A tyrosine, with a broad ring to pack against and a hydroxyl to hydrogen-bond with, sits between two lysines along one helix of the target, an ankyrin repeat domain-containing protein from Maribacter.

The target sequence: MKIKKIDVNGYADYEHSRSILISVISDCNSEFKGSENHVKLVKYIIGKGVDINVKTKDGYNALEIALSFHSMSNIALILITTGRVEINSTEKHGNNPIFTAIREYGLTWREEQKEVNQLRFEIIEELLNRGADLDKINNHGISARKWLERLSENDKLHSLIKEFDKK

The starting design, a 69-residue minibinder: MIIEITITVNGKTFDFTFEIDEEDEKKAIAKALIFAMLKLIKQLEENGEDDEDLPEAIEKLYNKLKSLQ

Predicted structure:
């Protein structure tokens, strides 16, 4: 069993390779992901003026990571509402945030997921209001608008998109 | 891996011990620092203005984590 003692006032020299925001979002214990205190920590980090759009080597920024976990739907919304996040960035598969948001929304159909479903709907609404591109085609030839066709015909998201398209 | 973290602020010591299931030492230390920050932010919310050393302790953890990135 290894024991490592870290004195925060002492010196440590480690090779730099990741943004602090990505580390806070992705390296948190699963039980803490999206918790109230996780949200507060993310807000604290954002308040330090870090580059919110730094990407991993696989092309994922903080927003794309948060969108991939339903438990971090609240963090995704916080990142979007800063006004500083790149709304139409793409990760290594060509998916932009609105594609990921709609795909993940479609996975919240169960009754016990009602709160997450509503939060994911709000995320999609915010992305659209901020210029998200529904028609960008990913590396598999599929857009977020095309993916939307997989949802139930009665899904409230269809009405949102229809109203957005009238603008 | 067992990570022990010590912070000293104005003569007051904050100690943390975490068992981190991570073989990469750098990643394990980063995870432990994040967990320590989460615990202090929770404590700050619960204590409010009564613990003036908590904001400085959080800042020291942040700076240490930043130095690893």
């Amino acid at each position: 069993m290894k024991i490592k003692k870290i004195d925060v006032n002492g010196y440590a020299d480690y090779e730099h390779s990741r943004s602090i925001l990505i580390s806070v979002i992705s390296d948190c214990n699963s039980e803490f992901k999206g918790s109230e205190n996780h949200v507060k920590l993310v807000k604290y980090i954002i308040g330090k003026g870090v580059d919110i759009n730094v990407k991993t080597k696989d092309g994922y920024n903080a927003l794309e990571i948060a969108l991939s976990f339903h438990s971090m739907s609240n963090i995704a919304l916080i990142l979007i509402t800063t006004g500083r996040v790149e709304i139409n960035s793409t990760e290594k598969h060509g998916n932009n945030p609105i594609f990921t948001a709609i795909r993940e929304y479609g996975l919240t159909w169960r009754e016990e997921q009602k709160e997450v479903n509503q939060l994911r709907f709000e995320i999609i609404e915010e992305l659209l209001n901020r210029g998200a591109d529904l028609d960008k085609i990913n590396n598999h030839g599929i857009s977020a608008r095309k993916w939307l066709e997989r949802l139930s015909e009665n899904d409230k998201l269809h009405s949102l998109i229809k109203e957005f398209d009238k603008k | 891996m067992i990570i022990e973290i010590t912070i000293t602020v104005n003569g007051k010591t904050f100690d943390f011990t975490f068992e981190i299931d991570e073989e990469d030492e750098k990643k394990a230390i980063a995870k432990a620092l994040i967990f320590a920050m989460l615990k202090l932010i929770k404590q700050l919310e619960e204590n409010g203005e009564d613990d003036e050393d908590l904001p400085e302790a959080i800042e020291k953890l942040y700076n240490k984590l930043k130095s690893l990135q």

All structures and binding outcomes here are computational predictions, and none came from an assay. A script chose substitutions in the binder, and each variant was compared with the reference, the best design up to that point. The starting design had no reliable pose on the target.

## Variant 1: F35L

Here's the takeaway for F35L: predicted binding improved. The binder now took up a defined pose, with L35 on its first helix resting against target N29. Leucine is hydrophobic but smaller than phenylalanine, and may have fitted more easily beside this target loop. The variant became the reference.

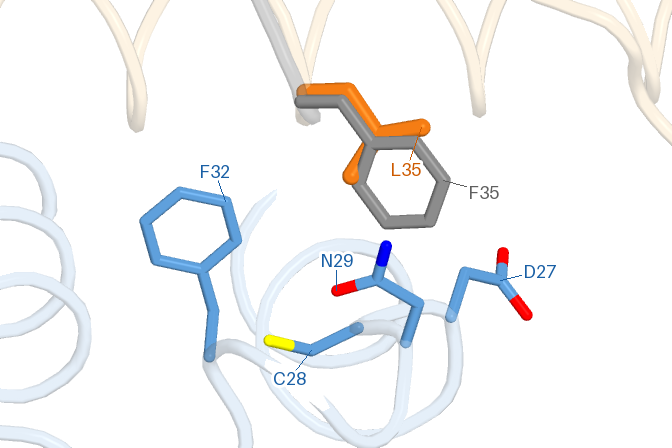
F35L near target D27, C28, N29 and F32, with the old side chain gray, the new one orange and target residues blue. Each close-up shows one of several predicted models, with close polar atoms joined by dashes; the text counts only contacts that most of the models share.

## Variant 2: L33Y

L33Y likely disfavored complex formation. Binder L33, in the first helix, had no consistent target contact, yet with tyrosine there the binder could not be placed reliably. The larger, more polar ring may have disturbed the binder's own packing. Leucine stayed.

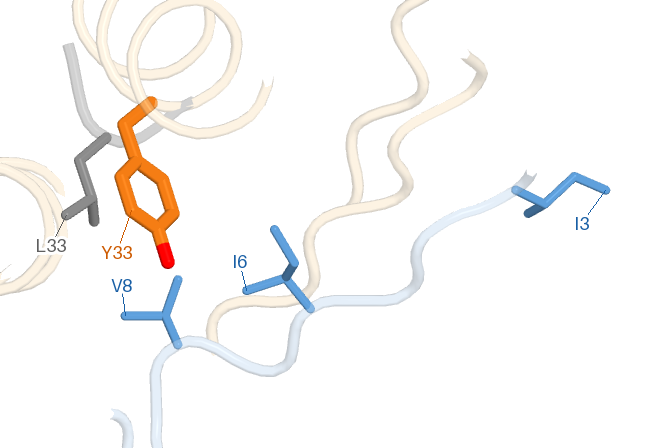
L33Y with target I3, I6 and V8.

## Variant 3: M1I/E25L/K42Q

The M1I/E25L/K42Q change was about neutral for predicted binding. Binder I1 and L25 picked up contacts with target K2 and K4, respectively, while Q42 only grazed target N37, where lysine had packed. Binder I34 and L38 also gained contacts, but with no net benefit, and the reference stood.

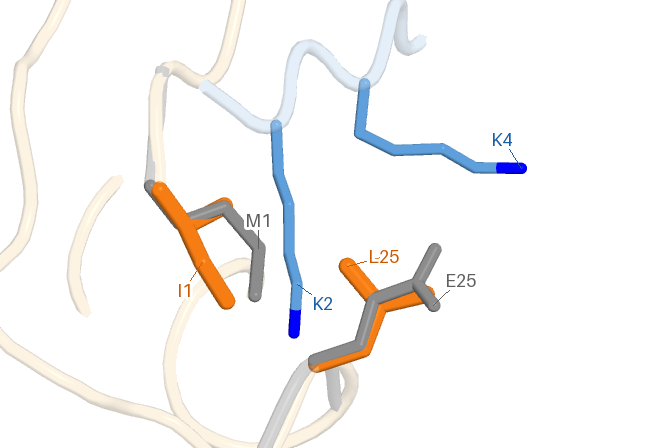
E25L and M1I near target K2 and K4, with the old binder overlaid on the new pose.

## Variant 4: E19D/E45S/E59D

E19D/E45S/E59D was expected to strengthen the complex. In the binder's first helix, E45 had formed a salt bridge with target K40 but also lay near the negative target E36. Serine hydrogen-bonded to that same lysine, plausibly preserving a link while removing repulsion.

Binder position 19 stayed off the interface, and D59 kept glutamate's bonds to target Y44 and K48. No substitution was tested alone, and all three were carried forward.

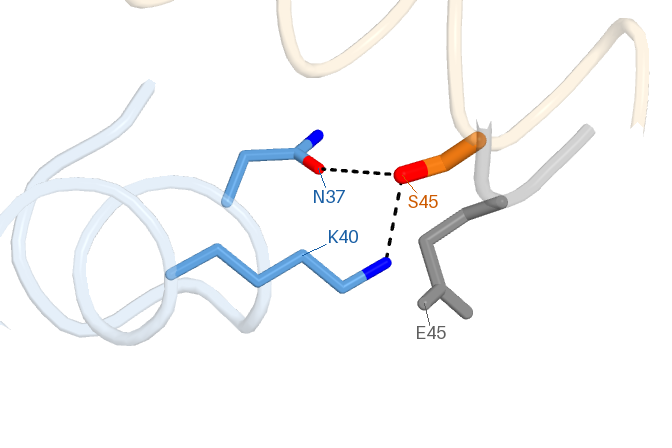
E45S beside target N37 and K40.

## Variant 5: I7K

For the I7K variant, predicted binding deteriorated sharply. I7, on the binder's first strand, had rested against target V8, and lysine left no dependable pose. A charge was probably a poor replacement in this hydrophobic pairing, and isoleucine was kept.

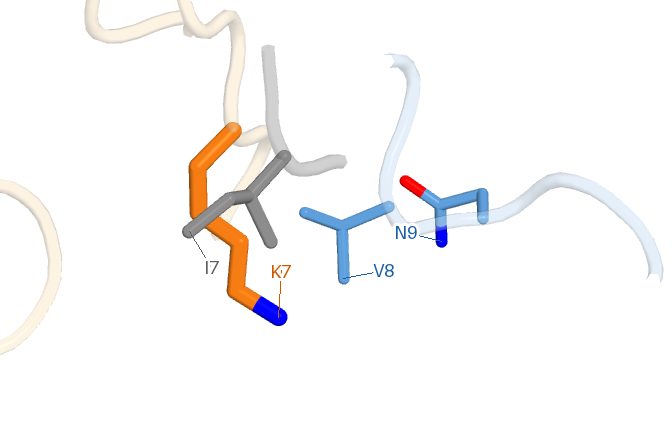
I7K overlaid on the earlier pose, near target V8 and N9.

## Variant 6: D51E/Q69F

The takeaway for D51E/Q69F: modelled binding improved. The binder's terminal Q69 had touched target I20. Phenylalanine spread across target H16, R18, S19, I20 and S23, and its backbone hydrogen-bonded to target H16 and S17.

Binder loop position 51 made no steady contact either way, so the ring is the likelier cause, though it was not isolated. Both substitutions entered the reference, despite a lost contact between binder E4 and target I3.

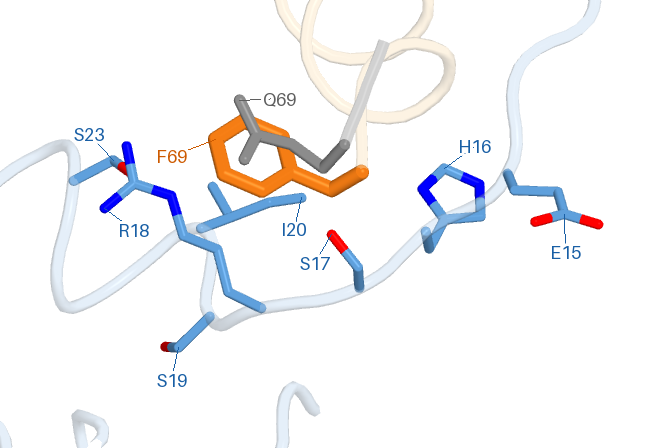
Q69F among target H16, S17, R18, S19, I20 and S23.

## Variant 7: P55I

P55I likely left complex formation about the same. Neither side chain at this second-helix position engaged the target consistently. A salt bridge appeared between binder K39 and target E31 without a clear predicted gain, and proline remained.

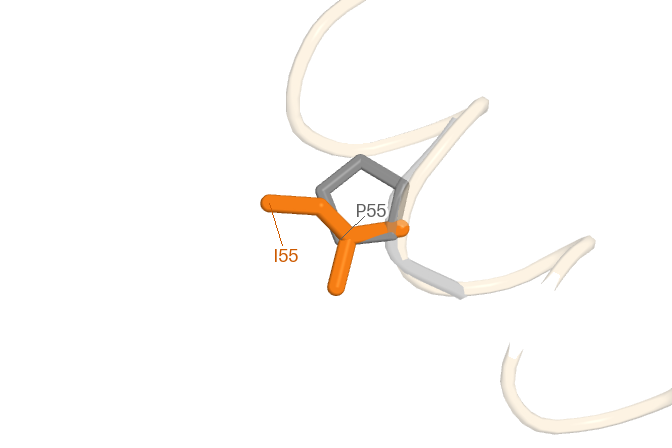
P55I, with no target residue near enough to draw.

## Variant 8: N47E

The N47E change was computed to be roughly neutral for binding. This first-helix position lay off the interface before and after, so the new charge had no steady target partner. Binder K39 again paired with target E31, and the reference was unchanged.

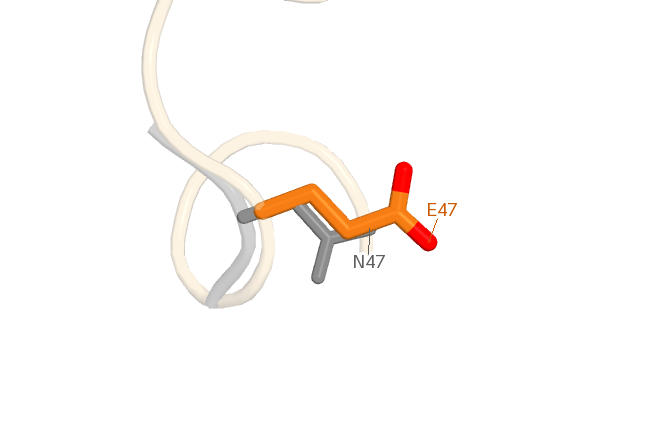
N47E, with no target residue in drawing range.

## Variant 9: I3V/K39E

I3V/K39E was expected to weaken the complex. Binder I3 had packed against target K4, whereas the shorter valine only brushed target K4 and I6. Binder K39 had lain against target F32, which glutamate hardly reached, and binder K42 lost target N37. Lysine's long hydrocarbon stem may suit an aromatic ring better than a carboxylate does, but either substitution could have been responsible. Neither was kept.

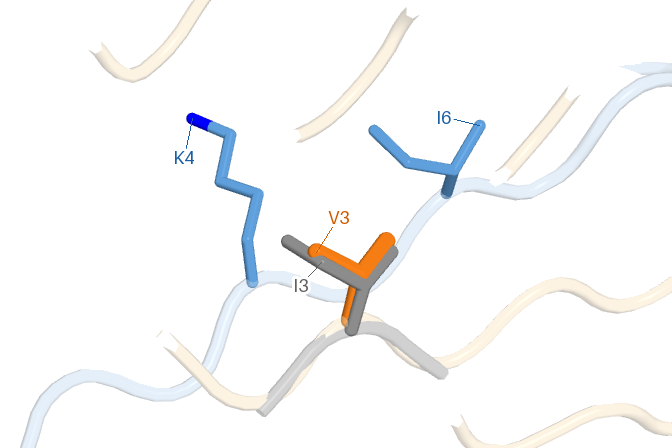
I3V beside target K4 and I6.

## Variant 10: L38I/K60R/S67Y

For L38I/K60R/S67Y, predicted binding deteriorated greatly. Binder L38 had nestled against target F32 and L41, while isoleucine, which branches closer to the backbone, met target H38 instead. Binder Y67 leaned on target Y14 but lacked serine's backbone hydrogen bond to it. Binder R60, like the lysine before it, only skimmed target V8 and N9.

Contacts also changed at binder I34, M37 and K39, suggesting that the first helix sat differently. The set was dropped.

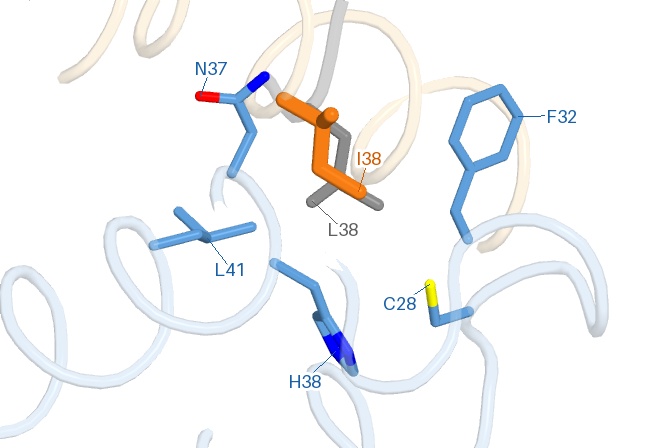
L38I among target C28, F32, N37, H38 and L41.

## Variant 11: I34V/K39E/S67I

Here's the takeaway for I34V/K39E/S67I: computed binding fell steeply. Binder V34 kept target V24 but traded target S23 for D27, and E39 again made only glancing contact with target F32. Binder I67 touched target A12 in place of the backbone bond to target Y14. Binder K42, K64 and L65 lost contacts too, so the damage may have been spread over both helices. The reference stood.

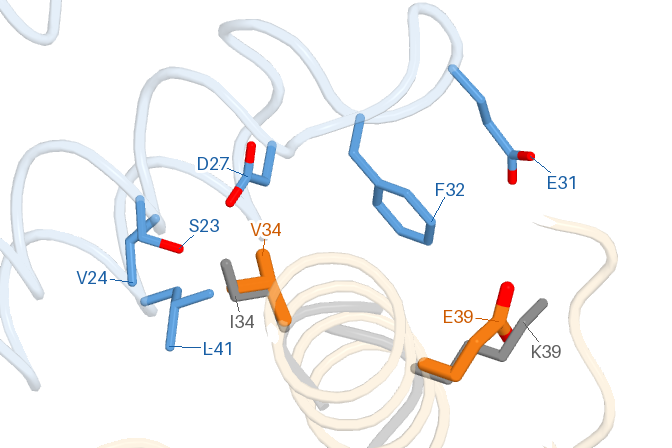
I34V and K39E with target S23, V24, D27, E31, F32 and L41.

## Variant 12: K42M

K42M likely disfavored complex formation. Binder K42 had spanned target F32 and N37, and methionine retained only the asparagine. Other contacts were reshuffled, including the loss of binder K39 from target F32. Lysine's charge may suit a region bordered by target E31 and E36, and it stayed.

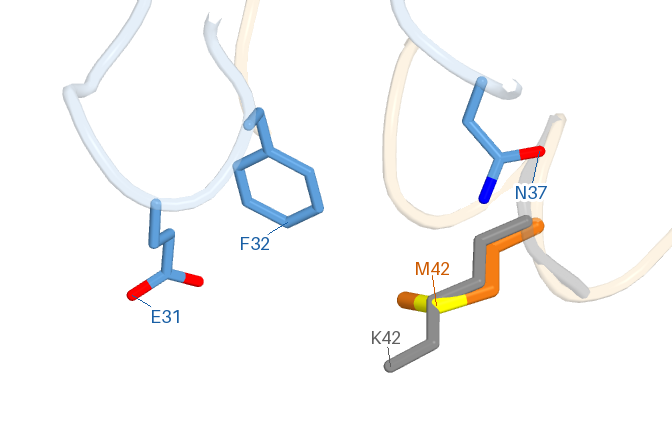
K42M near target E31, F32 and N37.

## Variant 13: M1Y/T8S/F69Q

The M1Y/T8S/F69Q change hurt predicted binding badly and left no trustworthy pose. In the reference, binder M1 had touched target K2, T8 had a backbone hydrogen bond with target N9, and F69 had covered the patch around target I20. Losing the ring plausibly mattered, but earlier designs had docked with Q69, so the strand substitutions may have contributed. All were discarded.

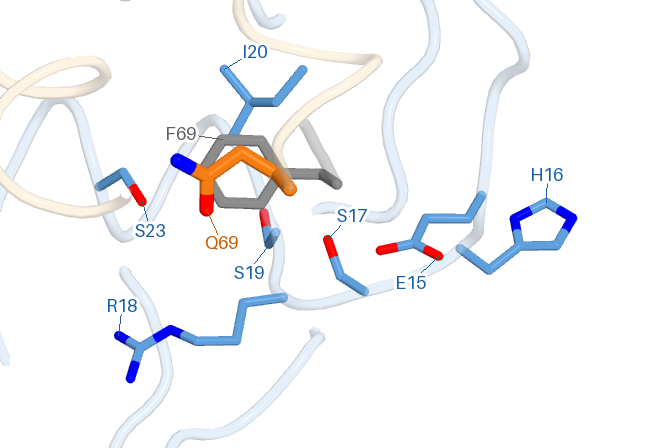
F69Q with target E15 through I20 and S23.

## Variant 14: I58L

I58L was expected to leave the complex essentially unchanged. Both isomers packed against target Y44 from the binder's second helix. Leucine added a backbone hydrogen bond to that tyrosine, while binder I3 and T8 lost their contacts, perhaps offsetting the gain. Isoleucine was retained.

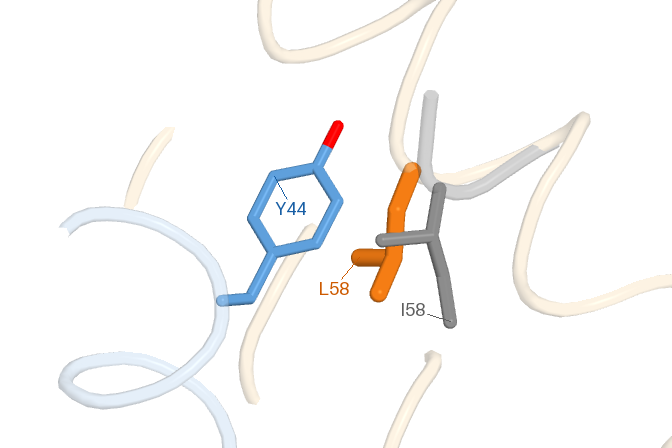
I58L beside target Y44.

## Variant 15: I2V/D59V/F69L

For I2V/D59V/F69L, modelled binding deteriorated severely, and no convincing pose emerged. Binder I2 had paired its backbone with target K2 and K4, D59 had bonded to target Y44 and K48, and F69 had lain across the patch around target I20. Valine cannot reproduce aspartate's polar bonds, and leucine offers less surface than phenylalanine, but their separate costs are unknown. None of the three was kept.

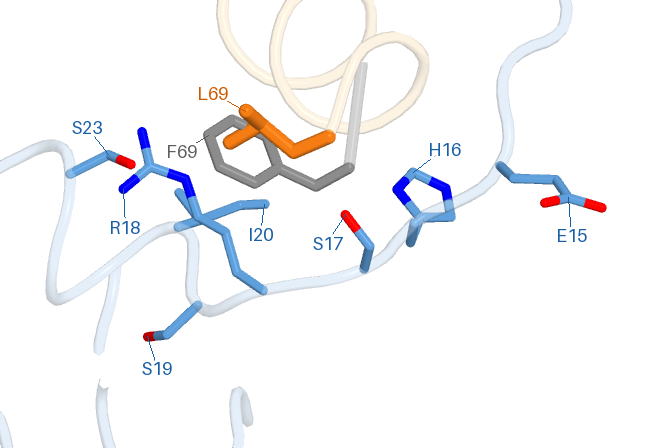
F69L overlaid on the earlier pose, with target E15 through I20 and S23.

## Variant 16: D59E/K60V/K64W

The takeaway for D59E/K60V/K64W: predicted binding improved. Binder E59 restored the original glutamate and kept the hydrogen bond to target Y44 and the salt bridge with target K48. Binder K60 had grazed target V8 and N9, and K64 had rested on target I6. Their replacements both settled against target M1, a plausible hydrophobic match.

The pose shifted, with binder K27 reaching target Y14 and binder M1 and I2 giving up contacts at the target's N-terminus. No single substitution can take the credit, and all three were kept.

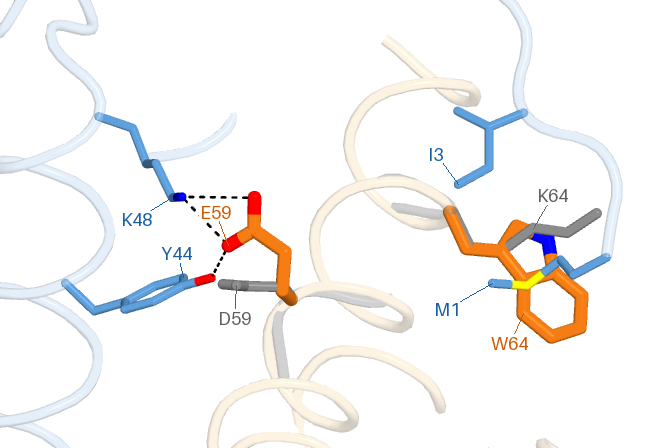
K64W and D59E with target M1, I3, Y44 and K48, and the old binder overlaid on the new pose.

## What the predictions favor

Variant 16 was the best design, with a confidently modelled interface and far better predicted binding than the start. It carried E19D/F35L/E45S/D51E/K60V/K64W/Q69F.

The final sequence: MIIEITITVNGKTFDFTFDIDEEDEKKAIAKALILAMLKLIKQLSENGEDEEDLPEAIEVLYNWLKSLF

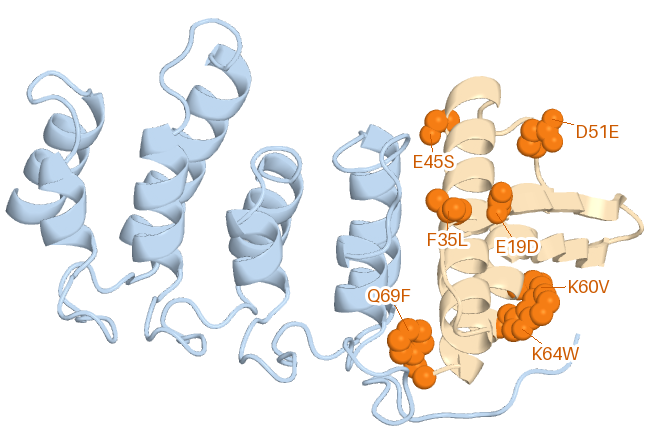
The final complex, with the target pale blue, the binder pale orange and side chains that differ from the start as orange spheres.

The predictions favor a hydrophobic face on the binder's first helix, where I34, M37, L38 and I41 covered target V24, F32, L41 and Y44. Around it, they favor leucine over phenylalanine at binder position 35, long lysines at 39 and 42 against target F32, and possibly a small, neutral hydrogen-bonding residue at 45.

On the binder's second helix, I58 and Y62 packed around target Y44, and either acidic residue at 59 linked that tyrosine with target K48. Grouped substitutions also point to hydrophobic side chains at binder positions 60 and 64, facing target M1, and an aromatic ring at 69 beside target I20.

The clearest things to avoid in the binder are lysine at 7, tyrosine at 33 and methionine at 42. With less certainty, the predictions also argue against an acid at 39, bulky residues at 67, and trimming or reshaping the hydrophobic side chains at 34, 38 and 69.